# A nanobody interface with a nuclear transport factor 2 family protein

## The starting interface

The starting design is a nanobody set against helices and a strand of its target, a nuclear transport factor 2 family protein from Rhizobium leguminosarum. All structures and binding effects described here are computed predictions, not laboratory measurements.

Target sequence: MQSSAAAILERWSEAERRGSALDLLEVLADQFVGVGPVGFVLSRETWVARFADGWAYESLVLDDVTFRGAGDWRIGVGTVSQEGVFQGRRTEGRFRATFVLDIGHGKVVAIQFTPIAEPPKTVKT

Starting nanobody, numbered sequentially: QVQLQESGGGLVQAGGSLRLSCAVSGITFSKLYFYWYRQAPGKQRELVAIIGRRTGPIYADSAKGRFTISRDNTKNTVYLQMDNLKPEDTAVYYCNAVRLDSNYWGQGTQVTVSS

Predicted starting complex, target first:
């Protein structure tokens, strides 16, 4: 099975959006590593277990993704915008995301998020 | 040292029930997430169930309505109650405990369901 880099990321983002542990376990490589925006390093199973610990997306959008690399590997860089609920509290965030993709096997091998600071909003009273 | 010890497997007739246990030592139990996986001969390991620390479990389609994962923090033990067993449930069942970038595995317990 051959997958383009964009198709692999779409499978990943849909699995995340749906909170589908089964689909996520399929698209993440066995040796997957994720680094969240706070800096925690997570195995594939811990990354997936977020959905069994109270995380749920309301939205997840990937923008401006560019790819580089050759052969069976690609690095994707783009913007992830998300809204969700964690244990009853609404959260939102924008991240610069780096993805390491094994397009030969159709897998996401690594993800790292870096928070994107937003300017303070102007308050009108 | 972290240890996971599965038990409760065995031979059972179709329609029967088994309760698997996974006893955990050497690590703070309450911080862990747990998976049950199974692997039949010649097949890839497949998800059965996931249990987190606070919300309800997640089940694979093959397990929904028949299997129940639970945890007892006072006994440091995770359970898989398997009801209405079928021959296709025959497999080695593995307990997997995870936290952050760490994964811990038991040695597995055999479940065999006869027709």

The binder's CDR3 follows the target strand, with Leu100 and Asp101 forming backbone hydrogen bonds to target Ser43 and Val41. CDR1 residues Tyr33 and Tyr35 lie along the target helix running from Glu45 to Asp53. In CDR2, Arg53 forms a salt bridge with target Asp53, while framework Leu47 rests against target Leu22 and Leu25.

## Contacts across the three loops

Trial 1 combines N96R and N103Y in CDR3, where Asn96 grazes target Glu45 and Asn103 hydrogen-bonds to target Ser43. Predicted affinity falls sharply. The variant has no reliable placement on the target; either larger side chain may crowd this polar patch.

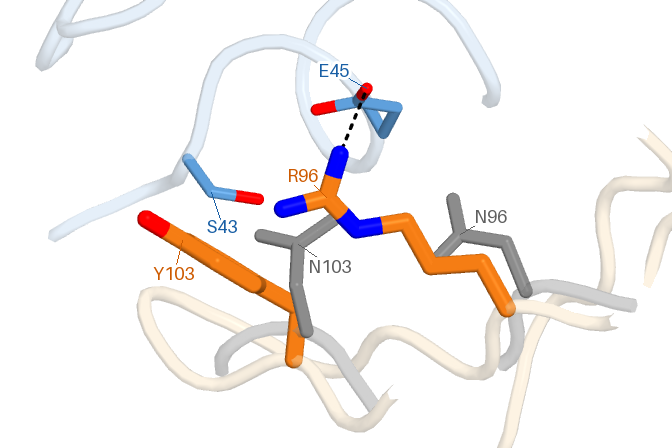
N96R and N103Y near target Ser43 and Glu45, with old side chains gray, new ones orange and target residues blue. Only one of the repeated predictions is pictured each time, with dashes for its possible hydrogen bonds; the text follows the consensus of the predictions, so the two can differ.

Trial 2 pairs G52I with D101I. Binder Gly52 lies lightly against target Ala52, and Asp101 contacts target Val41 and Leu42. The pair is predicted to be very harmful, leaving the binding geometry uncertain. Added bulk near the helix or lost charge beside the strand could be responsible.

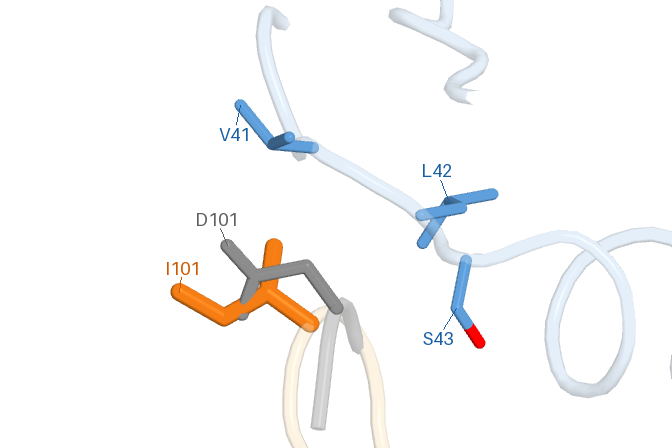
D101I, overlaid on the earlier pose, beside target Val41, Leu42 and Ser43.

Trial 3 introduces T55W, I58W, V98Y and D101F. Besides Asp101 at the strand, these replace Thr55, hydrogen-bonded to the target Ala52 backbone; Ile58, against target Ala21, Phe51 and Ala52; and Val98, against target Glu45 and Thr46. Predicted affinity falls steeply, and no dependable complex emerges. Together, the aromatic rings may exceed the available space.

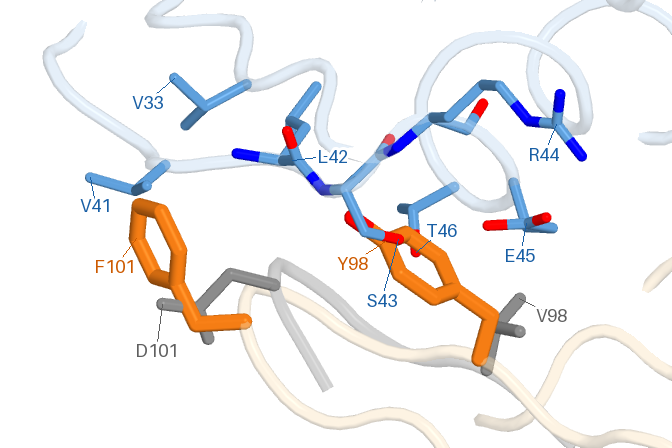
D101F and V98Y, overlaid on the earlier pose, along target Val41 to Thr46.

Trial 4 makes Y33A and N103S. Binder Tyr33 covers target Ala49 and hydrogen-bonds to target Asp53, while Asn103 bonds to target Ser43. This combination is predicted to be strongly harmful. Its placement is unresolved, but alanine lacks tyrosine's ring and hydroxyl, and serine has less reach than asparagine.

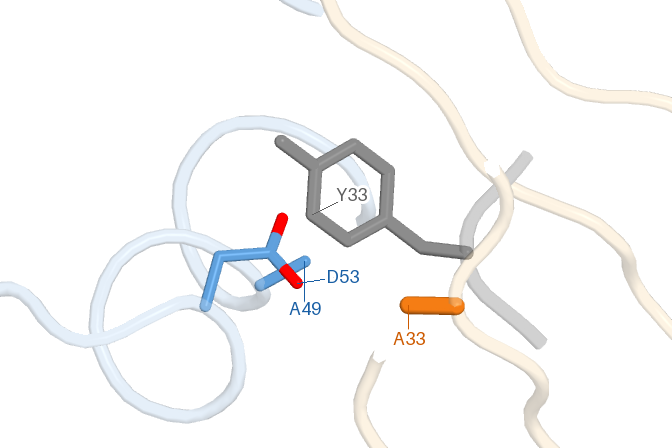
Y33A beside target Ala49 and Asp53.

In trial 5, I50W, I58F, D101R and S102T alter both CDR2 and CDR3. Ile50 brushes target Ala21, Val48 and Ala52, near Ile58's hydrophobic contact; Ser102 skims target Ser43 and Thr46, next to Asp101 at the strand. Predicted affinity falls far below that of the current lead. Without a credible complex, crowding in CDR2 and charge reversal in CDR3 both remain possible causes.

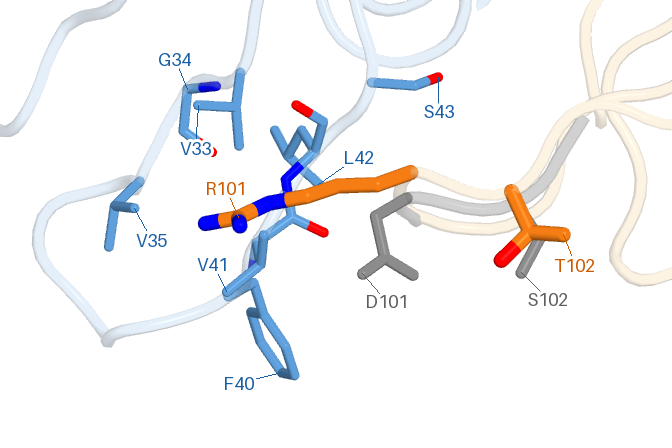
D101R and S102T, overlaid on the earlier pose, near target Phe40 to Ser43.

Trial 6 combines Y35D, I50F, R53L and N103R. Binder Tyr35 lies against target Glu45 and bonds to its backbone, Ile50 brushes the helices, Arg53 pairs with target Asp53, and Asn103 bonds to target Ser43. The set is predicted to be severely harmful, with no trustworthy orientation. Removing the salt bridge and placing an acid near target Glu45 are both plausible liabilities.

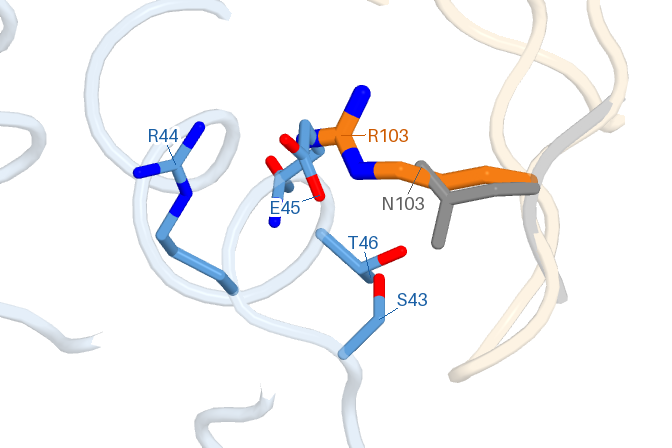
N103R, overlaid on the earlier pose, near target Ser43 to Thr46.

## CDR3 at the strand and helix junction

Trial 7 makes D101Y alone, replacing the aspartate that contacts target Val41 and Leu42 and bonds to the Val41 backbone. Predicted affinity falls markedly, and the nanobody cannot be placed reliably. Tyrosine retains the backbone groups needed for that bond, so its bulk or lack of charge is the likely problem.

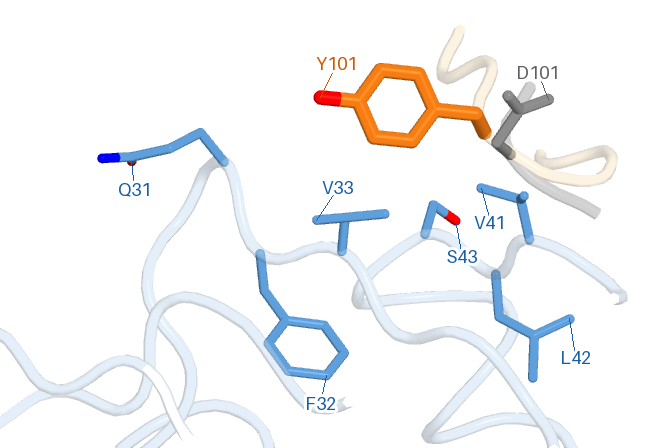
D101Y near target Val41, Leu42 and Ser43.

Trial 8 makes V98A, shortening the side chain that meets target Glu45 and Thr46. The substitution is predicted to be helpful and enters the current lead. Ala98 keeps only the Glu45 contact, but binder Tyr33 now reaches target Thr46, Asn103 rests against target Glu45, and the Arg53 backbone bonds to target Asp53. A smaller residue probably lets the surrounding loops settle closer.

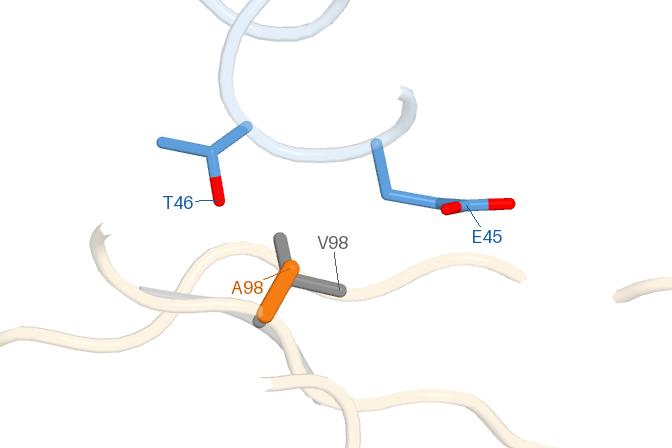
V98A beside target Glu45 and Thr46.

Trial 9 pairs R54Q with N103S. Binder Arg54 grazes target Asp53 and Gln87, while Asn103 engages target Ser43 and Glu45. Predicted affinity falls substantially. Gln54 keeps the light contacts; Ser103 bonds to target Glu45 but loses the Ser43 bond. New backbone bonds from binder Arg99 and Ser102 to target Thr46 and Ser43 apparently do not compensate. Either the shorter side chain at 103 or the lost charge at 54 could matter.

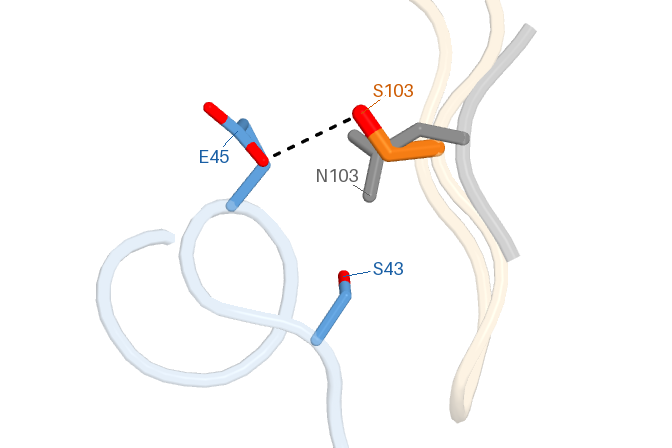
N103S near target Ser43 and Glu45.

Trial 10 introduces Y33R, Y35D, I58V and D101T. The two tyrosines cover the target helix from Glu45 to Asp53, with Tyr35 also reaching target Leu25; Ile58 and Asp101 retain their contacts. The combination is predicted to be highly harmful and yields no settled complex. Losing both rings may strip the helix of cover, although no substitution is isolated.

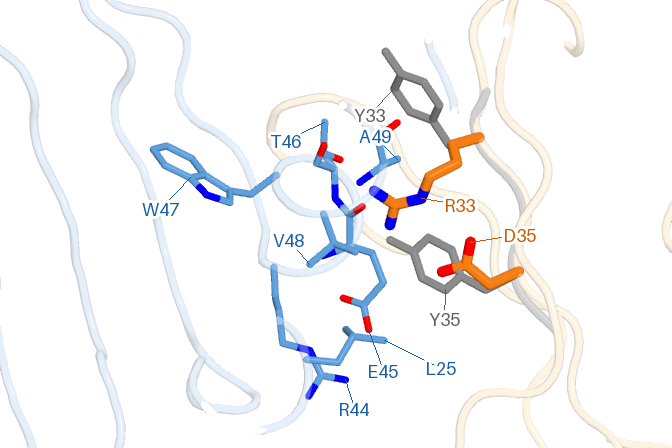
Y33R and Y35D, overlaid on the earlier pose, near target Leu25 and Arg44 to Ala49.

Trial 11 makes R99Y and D101E, where Arg99 only skims target Thr46 and Asp101 lies along target Val41 and Leu42. Predicted affinity rises, and both substitutions join the current lead. The Tyr99 backbone bonds to target Thr46, and Asn103 gains a bond to target Glu45. Glu101 keeps its Val41 interactions but releases Leu42. Unlike the earlier replacements at 101, glutamate preserves the negative charge, which may explain its tolerance; credit for the gain cannot be divided.

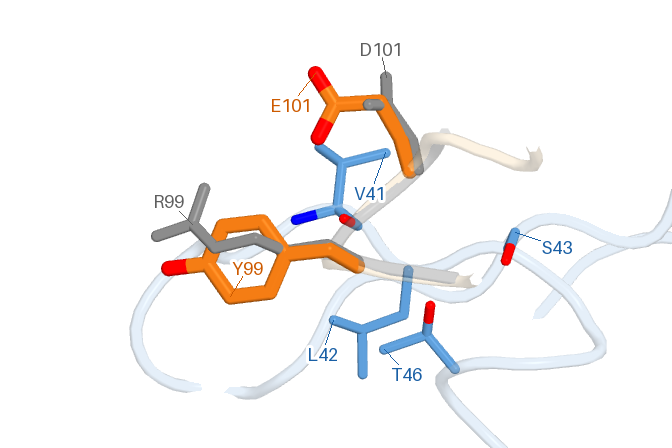
D101E and R99Y near target Val41 to Ser43 and Thr46.

## CDR1, CDR2 and the helical face

Trial 12 makes L32V at a CDR1 position without persistent target contact. The substitution is predicted to be harmless, with no clear gain, and the current lead stands. Val32 also stays off the target, consistent with the unchanged result.

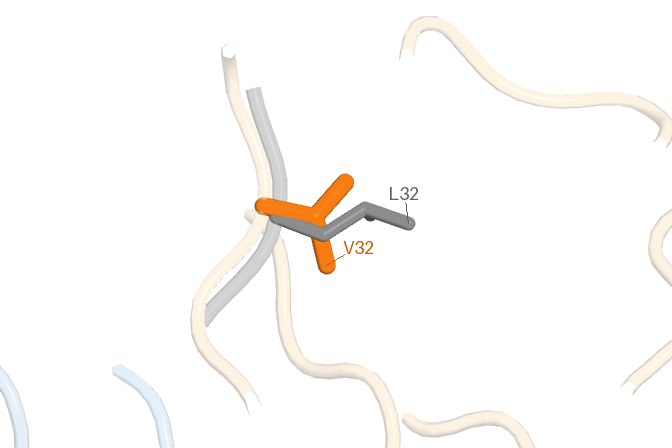
L32V, with no target residue close enough to show.

Trial 13 combines Y33K, I58F, Y99T and L100I. Tyr33 and Ile58 cover the target's helical face, Tyr99 bonds through its backbone to target Thr46, and Leu100 touches target Phe40 while its backbone bonds to target Ser43 and Thr46. Predicted affinity falls heavily, and the arrangement is indeterminate. Loss of the Tyr33 ring or extra branching near the CDR3 backbone might contribute.

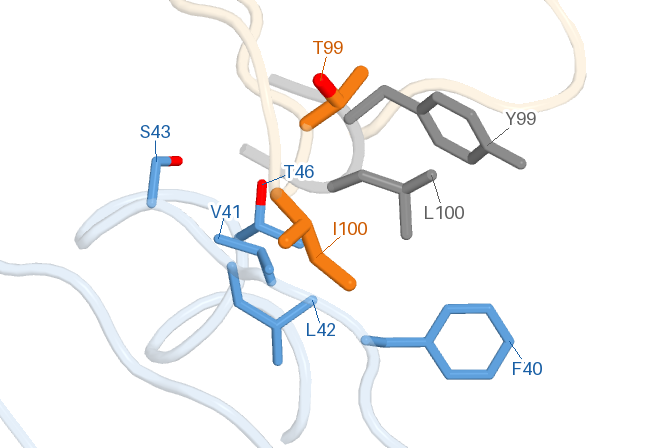
L100I and Y99T, overlaid on the earlier pose, near target Phe40 to Ser43 and Thr46.

Trial 14 brings together L32V, T55G, G56L and S102N. Leu32 is off the interface, Thr55 bonds to the backbone of target Ala52 and Asp53, Gly56 grazes target Ala52, and Ser102 skims target Ser43 and Thr46. The set is predicted to be helpful and becomes the current lead. Gly55 gives up its contacts and Leu100 leaves target Phe40, but Leu56 rests on target Ala52 and Arg54 bonds to target Gln87. Val32 remains apart and Asn102 peripheral. Since L32V alone has little predicted effect, a reshaped CDR2 is a plausible, unproven explanation.

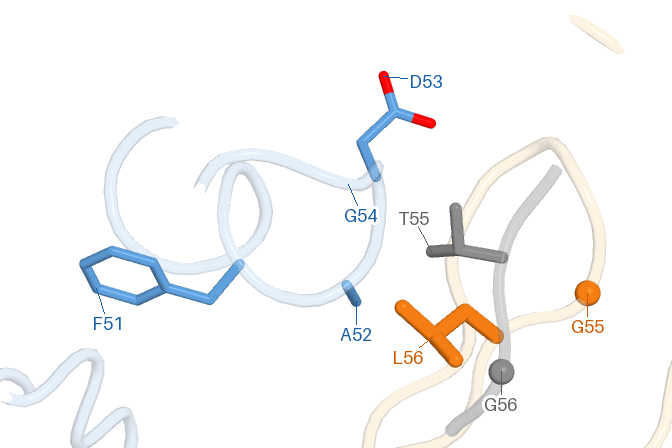
T55G and G56L near target Phe51 to Gly54, with the previous binder overlaid on the new pose.

Trial 15 makes Y59F, removing a hydroxyl from a CDR2 residue with no lasting target contact. Predicted affinity is essentially unchanged, so the current lead keeps Tyr59. Phe59 likewise stays clear, suggesting that the hydroxyl contributes little.

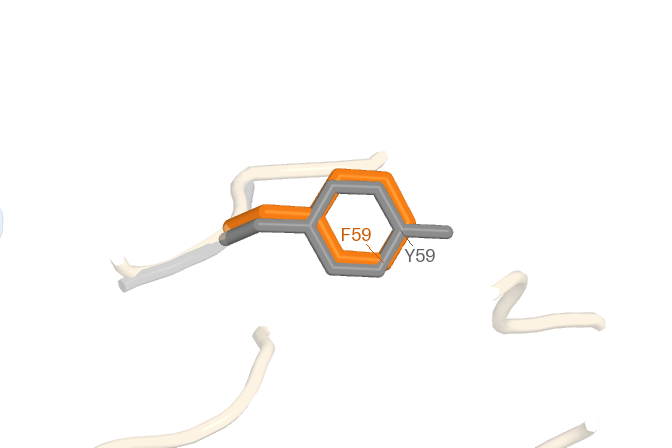
Y59F, with no target residue near enough to draw.

Trial 16 makes G52V at the glycine that lightly meets target Ala52. The substitution is predicted to be very harmful. Val52 now presses against that alanine and binder Tyr37 bonds to target Arg44, but Leu56 loses target Ala52 and Ile58 loses target Phe51. The added side chain probably displaces CDR2, which would also fit the result with G52I.

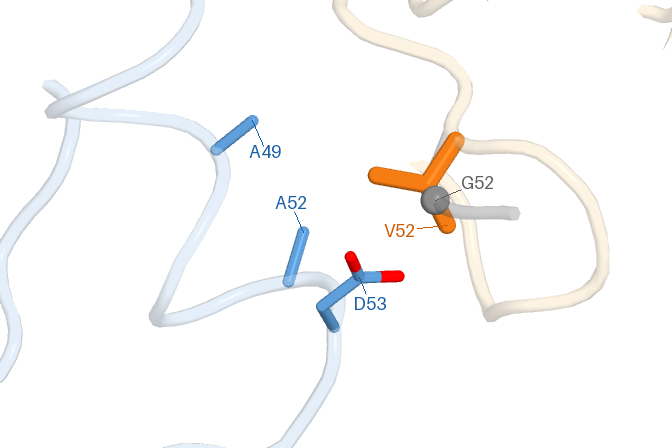
G52V near target Ala49, Ala52 and Asp53.

## The resulting interface

The best design comes from trial 14 and carries L32V, T55G, G56L, V98A, R99Y, D101E and S102N. Its predicted affinity is far above that of the starting design, and its interface is modelled with confidence.

Final sequence: QVQLQESGGGLVQAGGSLRLSCAVSGITFSKVYFYWYRQAPGKQRELVAIIGRRGLPIYADSAKGRFTISRDNTKNTVYLQMDNLKPEDTAVYYCNAAYLENNYWGQGTQVTVSS

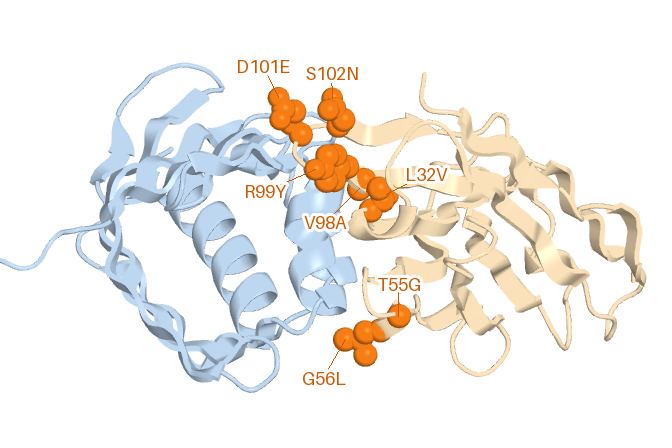
The final complex, with the target pale blue, the binder pale orange and substituted side chains as orange spheres.

Along the target strand, the predictions favor backbone pairing from binder Leu100 and Glu101 to target Ser43 and Val41, with an acidic side chain at 101. Beside target Glu45, they favor a small residue at 98 and an asparagine at 103 that bonds to both Ser43 and Glu45 of the target. Framework Tyr37 also bonds to that glutamate.

On the helical face, the favored design keeps Tyr33 and Tyr35 for aromatic cover and hydrogen bonding. It uses aliphatic Leu47, Leu56 and Ile58 against target Leu25, Ala21, Phe51 and Ala52, and Arg53 and Arg54 to engage target Asp53 and Gln87. Support for most of these positions comes from contacts and combined substitutions. Conservative changes at 32 and 59 are predicted to matter little.

The clearest substitutions to avoid, each predicted to be harmful alone, are tyrosine at 101 and valine in place of Gly52. More broadly, the predictions favor a close fit that preserves neighboring contacts over added bulk.